Our starting point was a 67-residue minibinder set against a Knr4/Smi1-like domain-containing protein from Paenibacillus.

Target sequence: MSNMQIENIQKYYGIVFPHEYLEFQREAGGKAFDVIEYGDVIDWEIRFSILDDQFIENNINMVDDVNPDPRRIIPFAWSVSSGNNYFLDYRKNSESPAVLVMDHEEAMVREDAESESETPEQAQQLLEENVREIAANFNAFIACLKARSSNPVE

Starting design: SIDYKEYVRVMKAIMALLRAEKAAGMSTAALRELTRQSLRDNGEYFGFENEKQFERKVESVMRKVLQ

Predicted starting complex, target first:
Amino acid sequence: MSNMQIENIQKYYGIVFPHEYLEFQREAGGKAFDVIEYGDVIDWEIRFSILDDQFIENNINMVDDVNPDPRRIIPFAWSVSSGNNYFLDYRKNSESPAVLVMDHEEAMVREDAESESETPEQAQQLLEENVREIAANFNAFIACLKARSSNPVE
Amino acid sequence: SIDYKEYVRVMKAIMALLRAEKAAGMSTAALRELTRQSLRDNGEYFGFENEKQFERKVESVMRKVLQ
């Protein structure tokens, strides 16, 4: 990833990535991580999203369909084992986003939430149930990670 | 190419099946085997690199079903 690519992503979403996340990304370099246990979450083989020219389009074509607020809830990692997705949530604190998890097994697609609802508010409530907060900020999240000795994601 | 919406919908359908069978009295051991079979039957959506990764997915599913 380059500084220009990161700047373009930040401009698109109107956010600033946490400094600690960007530093972690430079060191992580496609490594996989385990979540040892954090609240009710146990997970495996967490891989971080690549911050490149495809990042925005990949979100639009994939997780944005299950994301309750795709412009302020920004995907940053996922598990190749569980299928869980992890997000930075800028809605409550734009300078220190919380970390959300989406249990892949429980997610409802936006189109289906809309078709099951009588109002946009009801559909939004269904989409909000796709995610839950697991950490107050990125540093709290990474404190539960353990680097794996595994082949990098190519 | 896999349609991401269909991938999500398939998993939700598997969860609905498993919860219905649990409510009908299926044992935990039988639910676990049904989970394995359901993931295998939908293998075009679920690519696992090894057996350990597959069993981790099974465990993730079972934790939700047994809540």

The binder's first helix lay across target Met62 to Val66 and the stretch from His104 to Asp112. Its third helix reached target Trp44, the loop around Ser81, and the acidic Asp103 and Glu105. Every structure and binding effect here was predicted by a model, and none was measured.

## Variant 1: K12R

We begin in helix 1, where binder Lys12 only grazed the target loop from Glu105 to Met108. With arginine, the predicted effect was positive, and this variant became the current lead. Arg12 hydrogen-bonded to the backbone of target Glu106 and rested against Ala107 and Met108. Its broad guanidinium group probably gripped the loop better than lysine's amine.

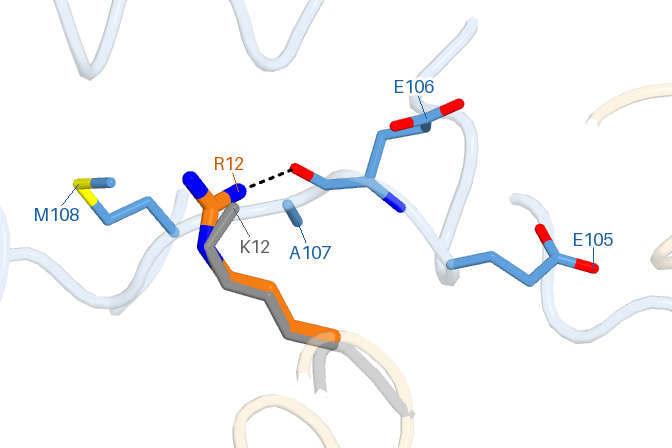
K12R beside target Glu105 to Met108, with the old side chain in gray, the new one in orange and target residues in blue. Dashes in these pictures mark polar contacts in a single prediction; a bond that most other predictions lack is treated as absent in the text.

## Variant 2: R56Q

Over in helix 3, binder Arg56 lay against target Trp44 and Ser81, near the positive Arg148. Glutamine gave a better predicted binder and was carried forward. It kept both contacts and hydrogen-bonded to Ser81, and the likely benefit was relief from charge repulsion.

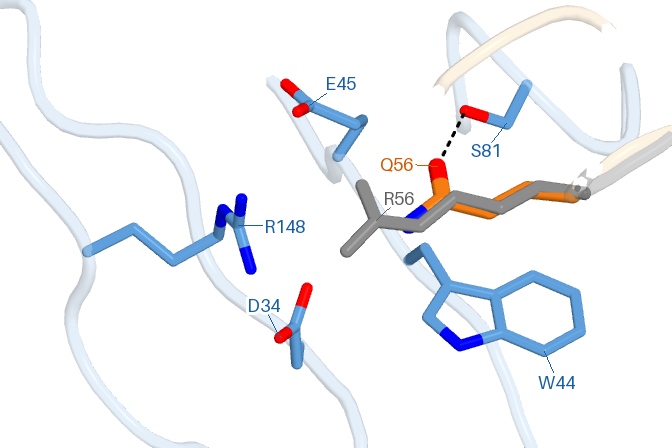
R56Q with target Trp44, Ser81 and Arg148.

## Variant 3: V8I

Binder Val8, in helix 1, nestled among target Val66, Ala107 and Val109. Isoleucine left predicted binding about the same, so valine stayed. The larger side chain met the same partners, suggesting that this hydrophobic patch tolerated an extra carbon without rewarding it.

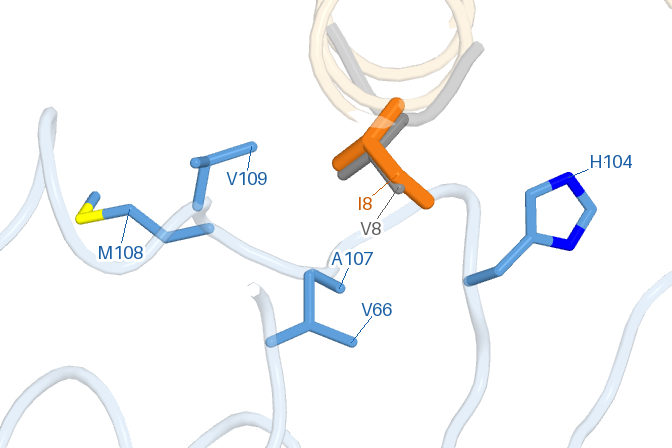
V8I with target Val66, Ala107 and Val109.

## Variant 4: K57Y

Now consider binder Lys57 in helix 3. It touched target Ser81, hydrogen-bonded to His104 and the Ser82 backbone, and formed a salt bridge with Glu105. With tyrosine, predicted binding was far weaker, and the current lead stood. Tyr57 still reached Ser82 and His104, but the salt bridge and backbone bond were gone. A neutral ring apparently could not replace a flexible, charged side chain here.

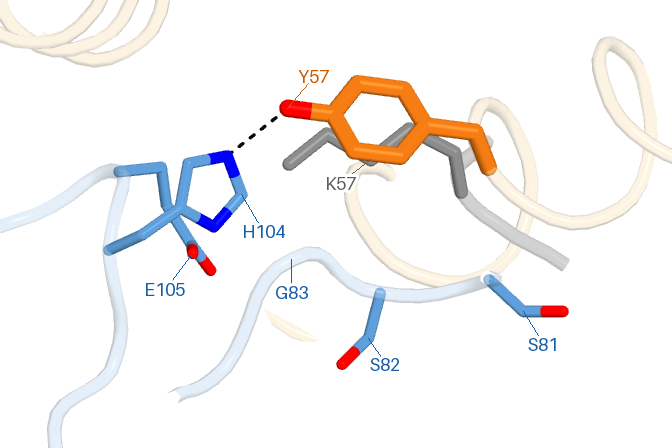
K57Y with target Ser82, His104 and Glu105.

## Variant 5: K52G

Binder Lys52, also in helix 3, sat near the like charge of target Arg148. Glycine made a poorer predicted binder and was dropped. Gly52 had no lasting target contact, and the contacts do not explain the loss. Perhaps glycine's flexibility destabilized the helix.

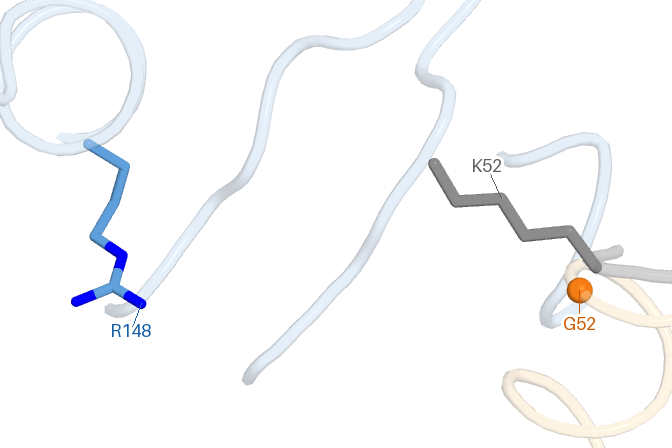
K52G with target Arg148.

## Variant 6: R19A

Back in helix 1, binder Arg19 formed a salt bridge with target Glu106. The predicted effect of alanine was neutral, and the substitution was not kept. Ala19 no longer engaged the target, so that bridge seems to have contributed little.

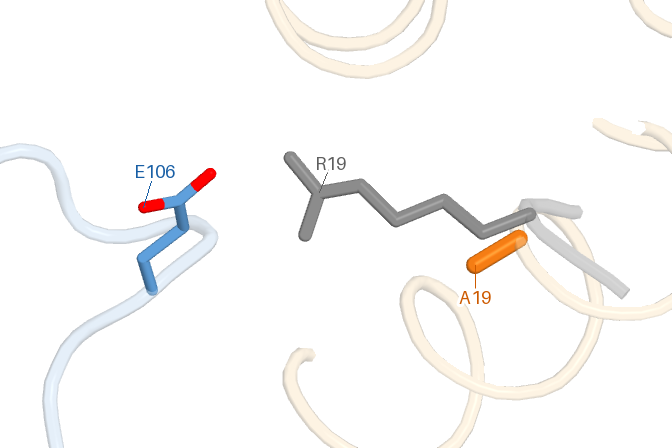
R19A with target Glu106.

## Variant 7: Q56F

In the current lead, Gln56 touched target Trp44 and hydrogen-bonded to Ser81. Phenylalanine had a negative predicted effect, so glutamine remained. The ring contacted target Asp43, Trp44, Ser81 and Ser82, but binder Phe48, Ser60 and Arg63 lost contacts of their own. A bulky, nonpolar group may have fitted this largely polar surface badly.

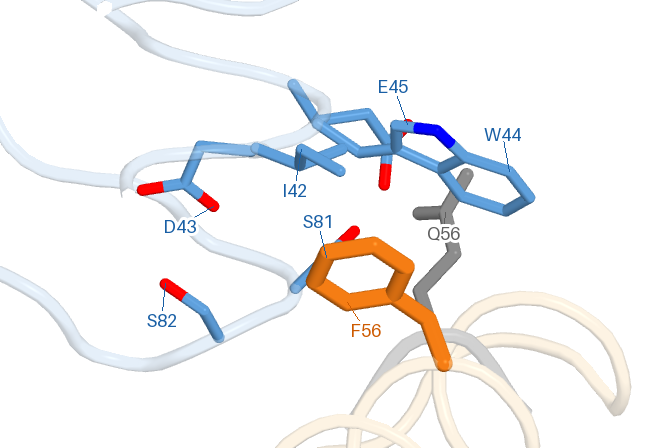
Q56F with target Asp43, Trp44, Ser81 and Ser82.

## Variant 8: S60N

One turn along helix 3, binder Ser60 sat against target Ser82 and hydrogen-bonded to Glu105. The asparagine variant was a much poorer predicted binder and was set aside. Yet Asn60 kept those interactions and added target Trp44, while binder Phe48 lost target Ser81. The contacts hardly explain so large a loss, though the site may need a small residue.

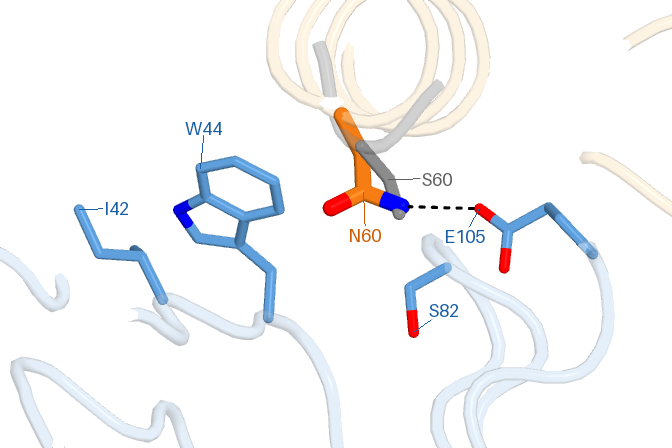
S60N with target Trp44, Ser82 and Glu105.

## Variant 9: V8R

We return to binder Val8 and its nonpolar target neighbors Val66, Ala107 and Val109. Predicted binding was weaker with arginine, and valine was retained. Arg8 formed a salt bridge with target Asp65 and hydrogen bonds to His104 and the Met62 backbone. However, it left Ala107 and Val109, and binder Tyr4 lost target Val63 and Val66. The polar gains probably could not repay the lost hydrophobic packing.

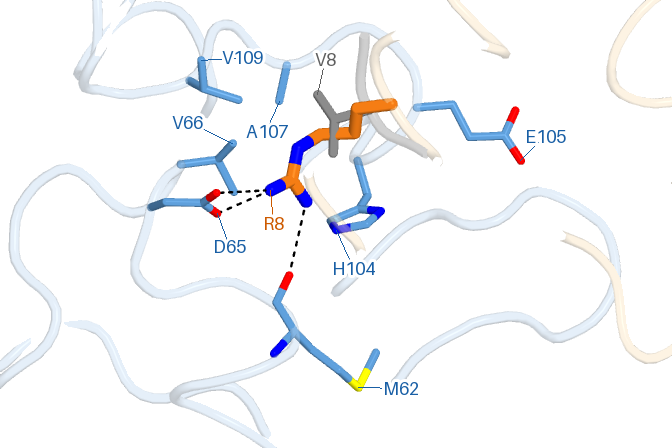
V8R with target Met62, Asp65, Val66 and His104.

## Variant 10: Y7S

Next door, binder Tyr7 leaned on target His104. Serine made predicted binding far stronger, and this variant became the current lead. Ser7 hydrogen-bonded to His104, while binder Tyr4 gained contacts with target Met102 and His104 and a hydrogen bond to the Gly83 backbone. Removing one ring plausibly let the other settle into the target.

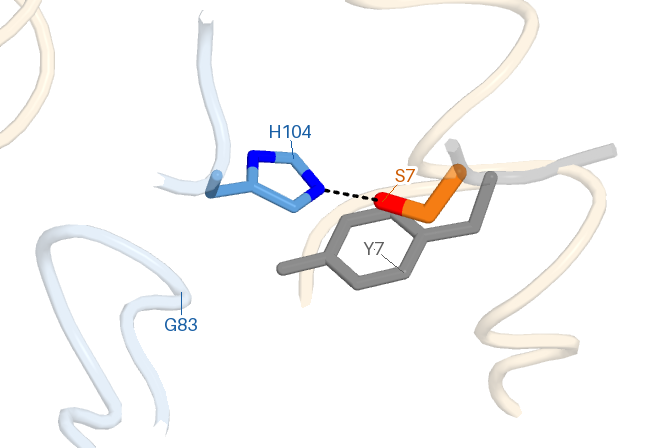
Y7S with target Gly83 and His104.

## Variant 11: R63G

Late in helix 3, binder Arg63 rested on target Ile42. Glycine made no real difference to predicted binding and was not adopted. The contact disappeared, which suggests it was dispensable.

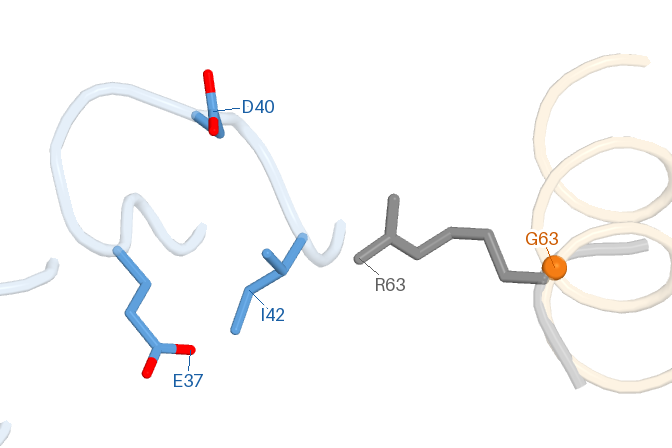
R63G with target Glu37, Asp40 and Ile42.

## Variant 12: Q53T

Earlier in that helix, binder Gln53 touched target Glu45, Val80 and Ser81. With threonine, predicted binding held about level, leaving the current lead in place. Thr53 reached only Ser81, but a new salt bridge from binder Lys52 to target Glu45 may have compensated.

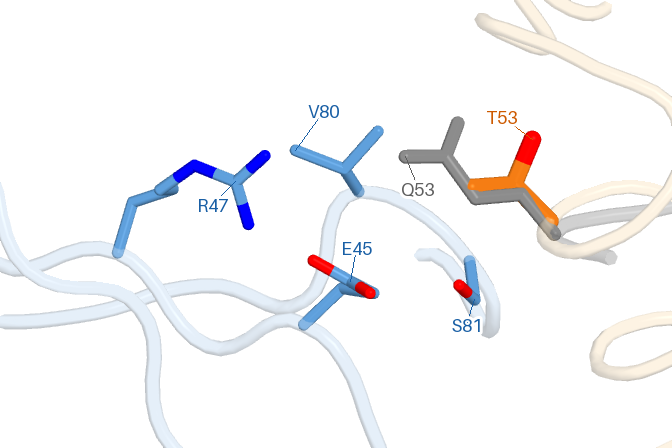
Q53T with target Glu45, Val80 and Ser81.

## Variant 13: K64Y

Binder Lys64, in helix 3, formed salt bridges with target Asp103 and Glu105. Tyrosine gave a comparable predicted binder, so lysine stayed. Tyr64 hydrogen-bonded to Asp103 and lay along Glu105 and Glu106, apparently an even trade for the charge pairing.

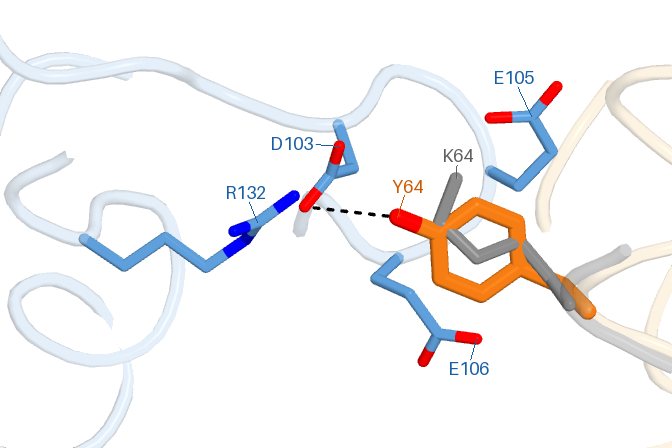
K64Y with target Asp103, Glu105 and Glu106.

## Variant 14: Q56H

Here again is binder Gln56, beside target Trp44 and hydrogen-bonded to Ser81. Histidine had essentially no predicted effect and was not carried forward. It touched both residues without the hydrogen bond. This suggests that a polar, largely uncharged side chain of moderate size mattered more than the bond itself.

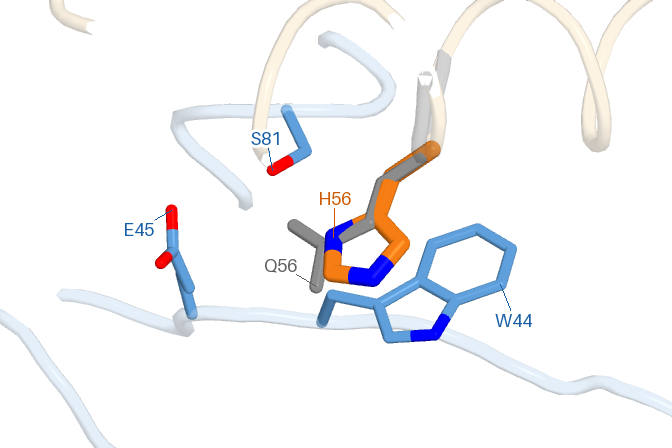
Q56H with target Trp44, Glu45 and Ser81.

## Variant 15: F46E

From a binder loop, Phe46 made contact with target His104. The predicted effect of glutamate was negative, and the current lead was unchanged. Glu46 found no stable partner on the target. Lost aromatic packing was a likely cause, perhaps compounded by adding negative charge near an acidic surface.

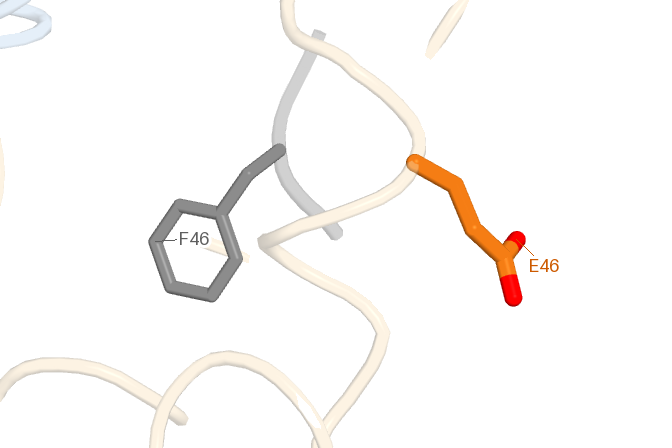
F46E, with the old binder laid onto the new pose and no target residue near enough to draw.

## Variant 16: K5A

In helix 1, binder Lys5 touched target Asp65 and Val109 and formed a salt bridge with Glu111. Predicted binding was much the same with alanine, which was not kept. Ala5 merely brushed target Met62, Asp65 and Val109, so the lysine's interactions were probably not essential.

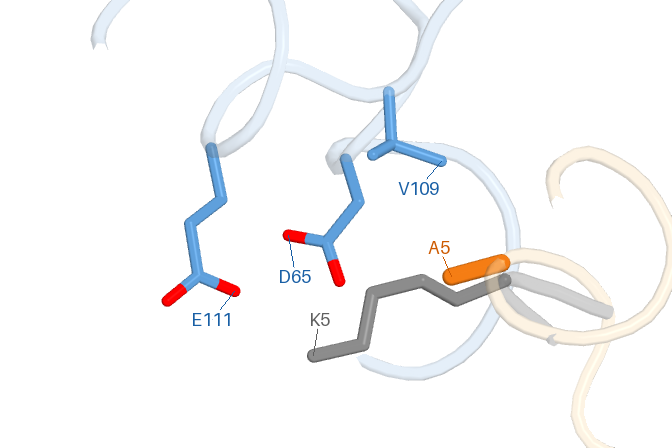
K5A with target Asp65, Val109 and Glu111.

## The final design and its lessons

The best design overall carried Y7S/K12R/R56Q and was a far better predicted binder than the start.

Final sequence: SIDYKESVRVMRAIMALLRAEKAAGMSTAALRELTRQSLRDNGEYFGFENEKQFEQKVESVMRKVLQ

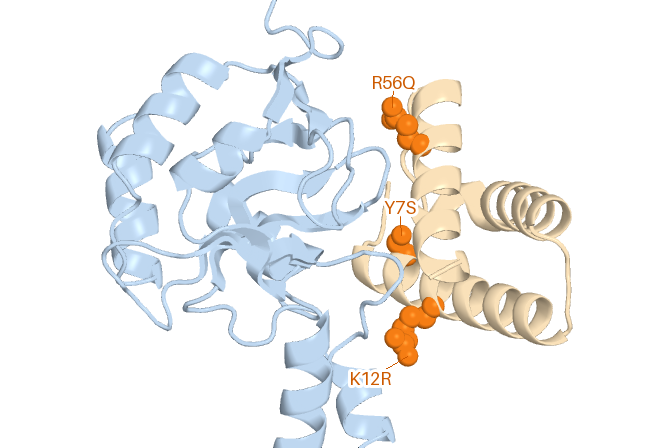
The final complex, with the target in pale blue, the binder in pale orange and the side chains of Y7S/K12R/R56Q as orange spheres.

So what did this target want? On binder helix 1, the predictions favored a small polar residue at position 7, apparently making room for Tyr4, along with valine or isoleucine at 8 and arginine at 12 to hold the target's loop backbone. In the binder loop, they favored phenylalanine at 46 against target His104. On helix 3, they favored glutamine or histidine at 56, with Lys57 and Ser60 both engaging target Glu105.

Binder positions 5, 19, 53, 63 and 64 each tolerated the one substitution tried, even where it removed a salt bridge. The predictions argued against arginine at 8, tyrosine at 7 or 57, glutamate at 46, glycine at 52, arginine or phenylalanine at 56, and asparagine at 60.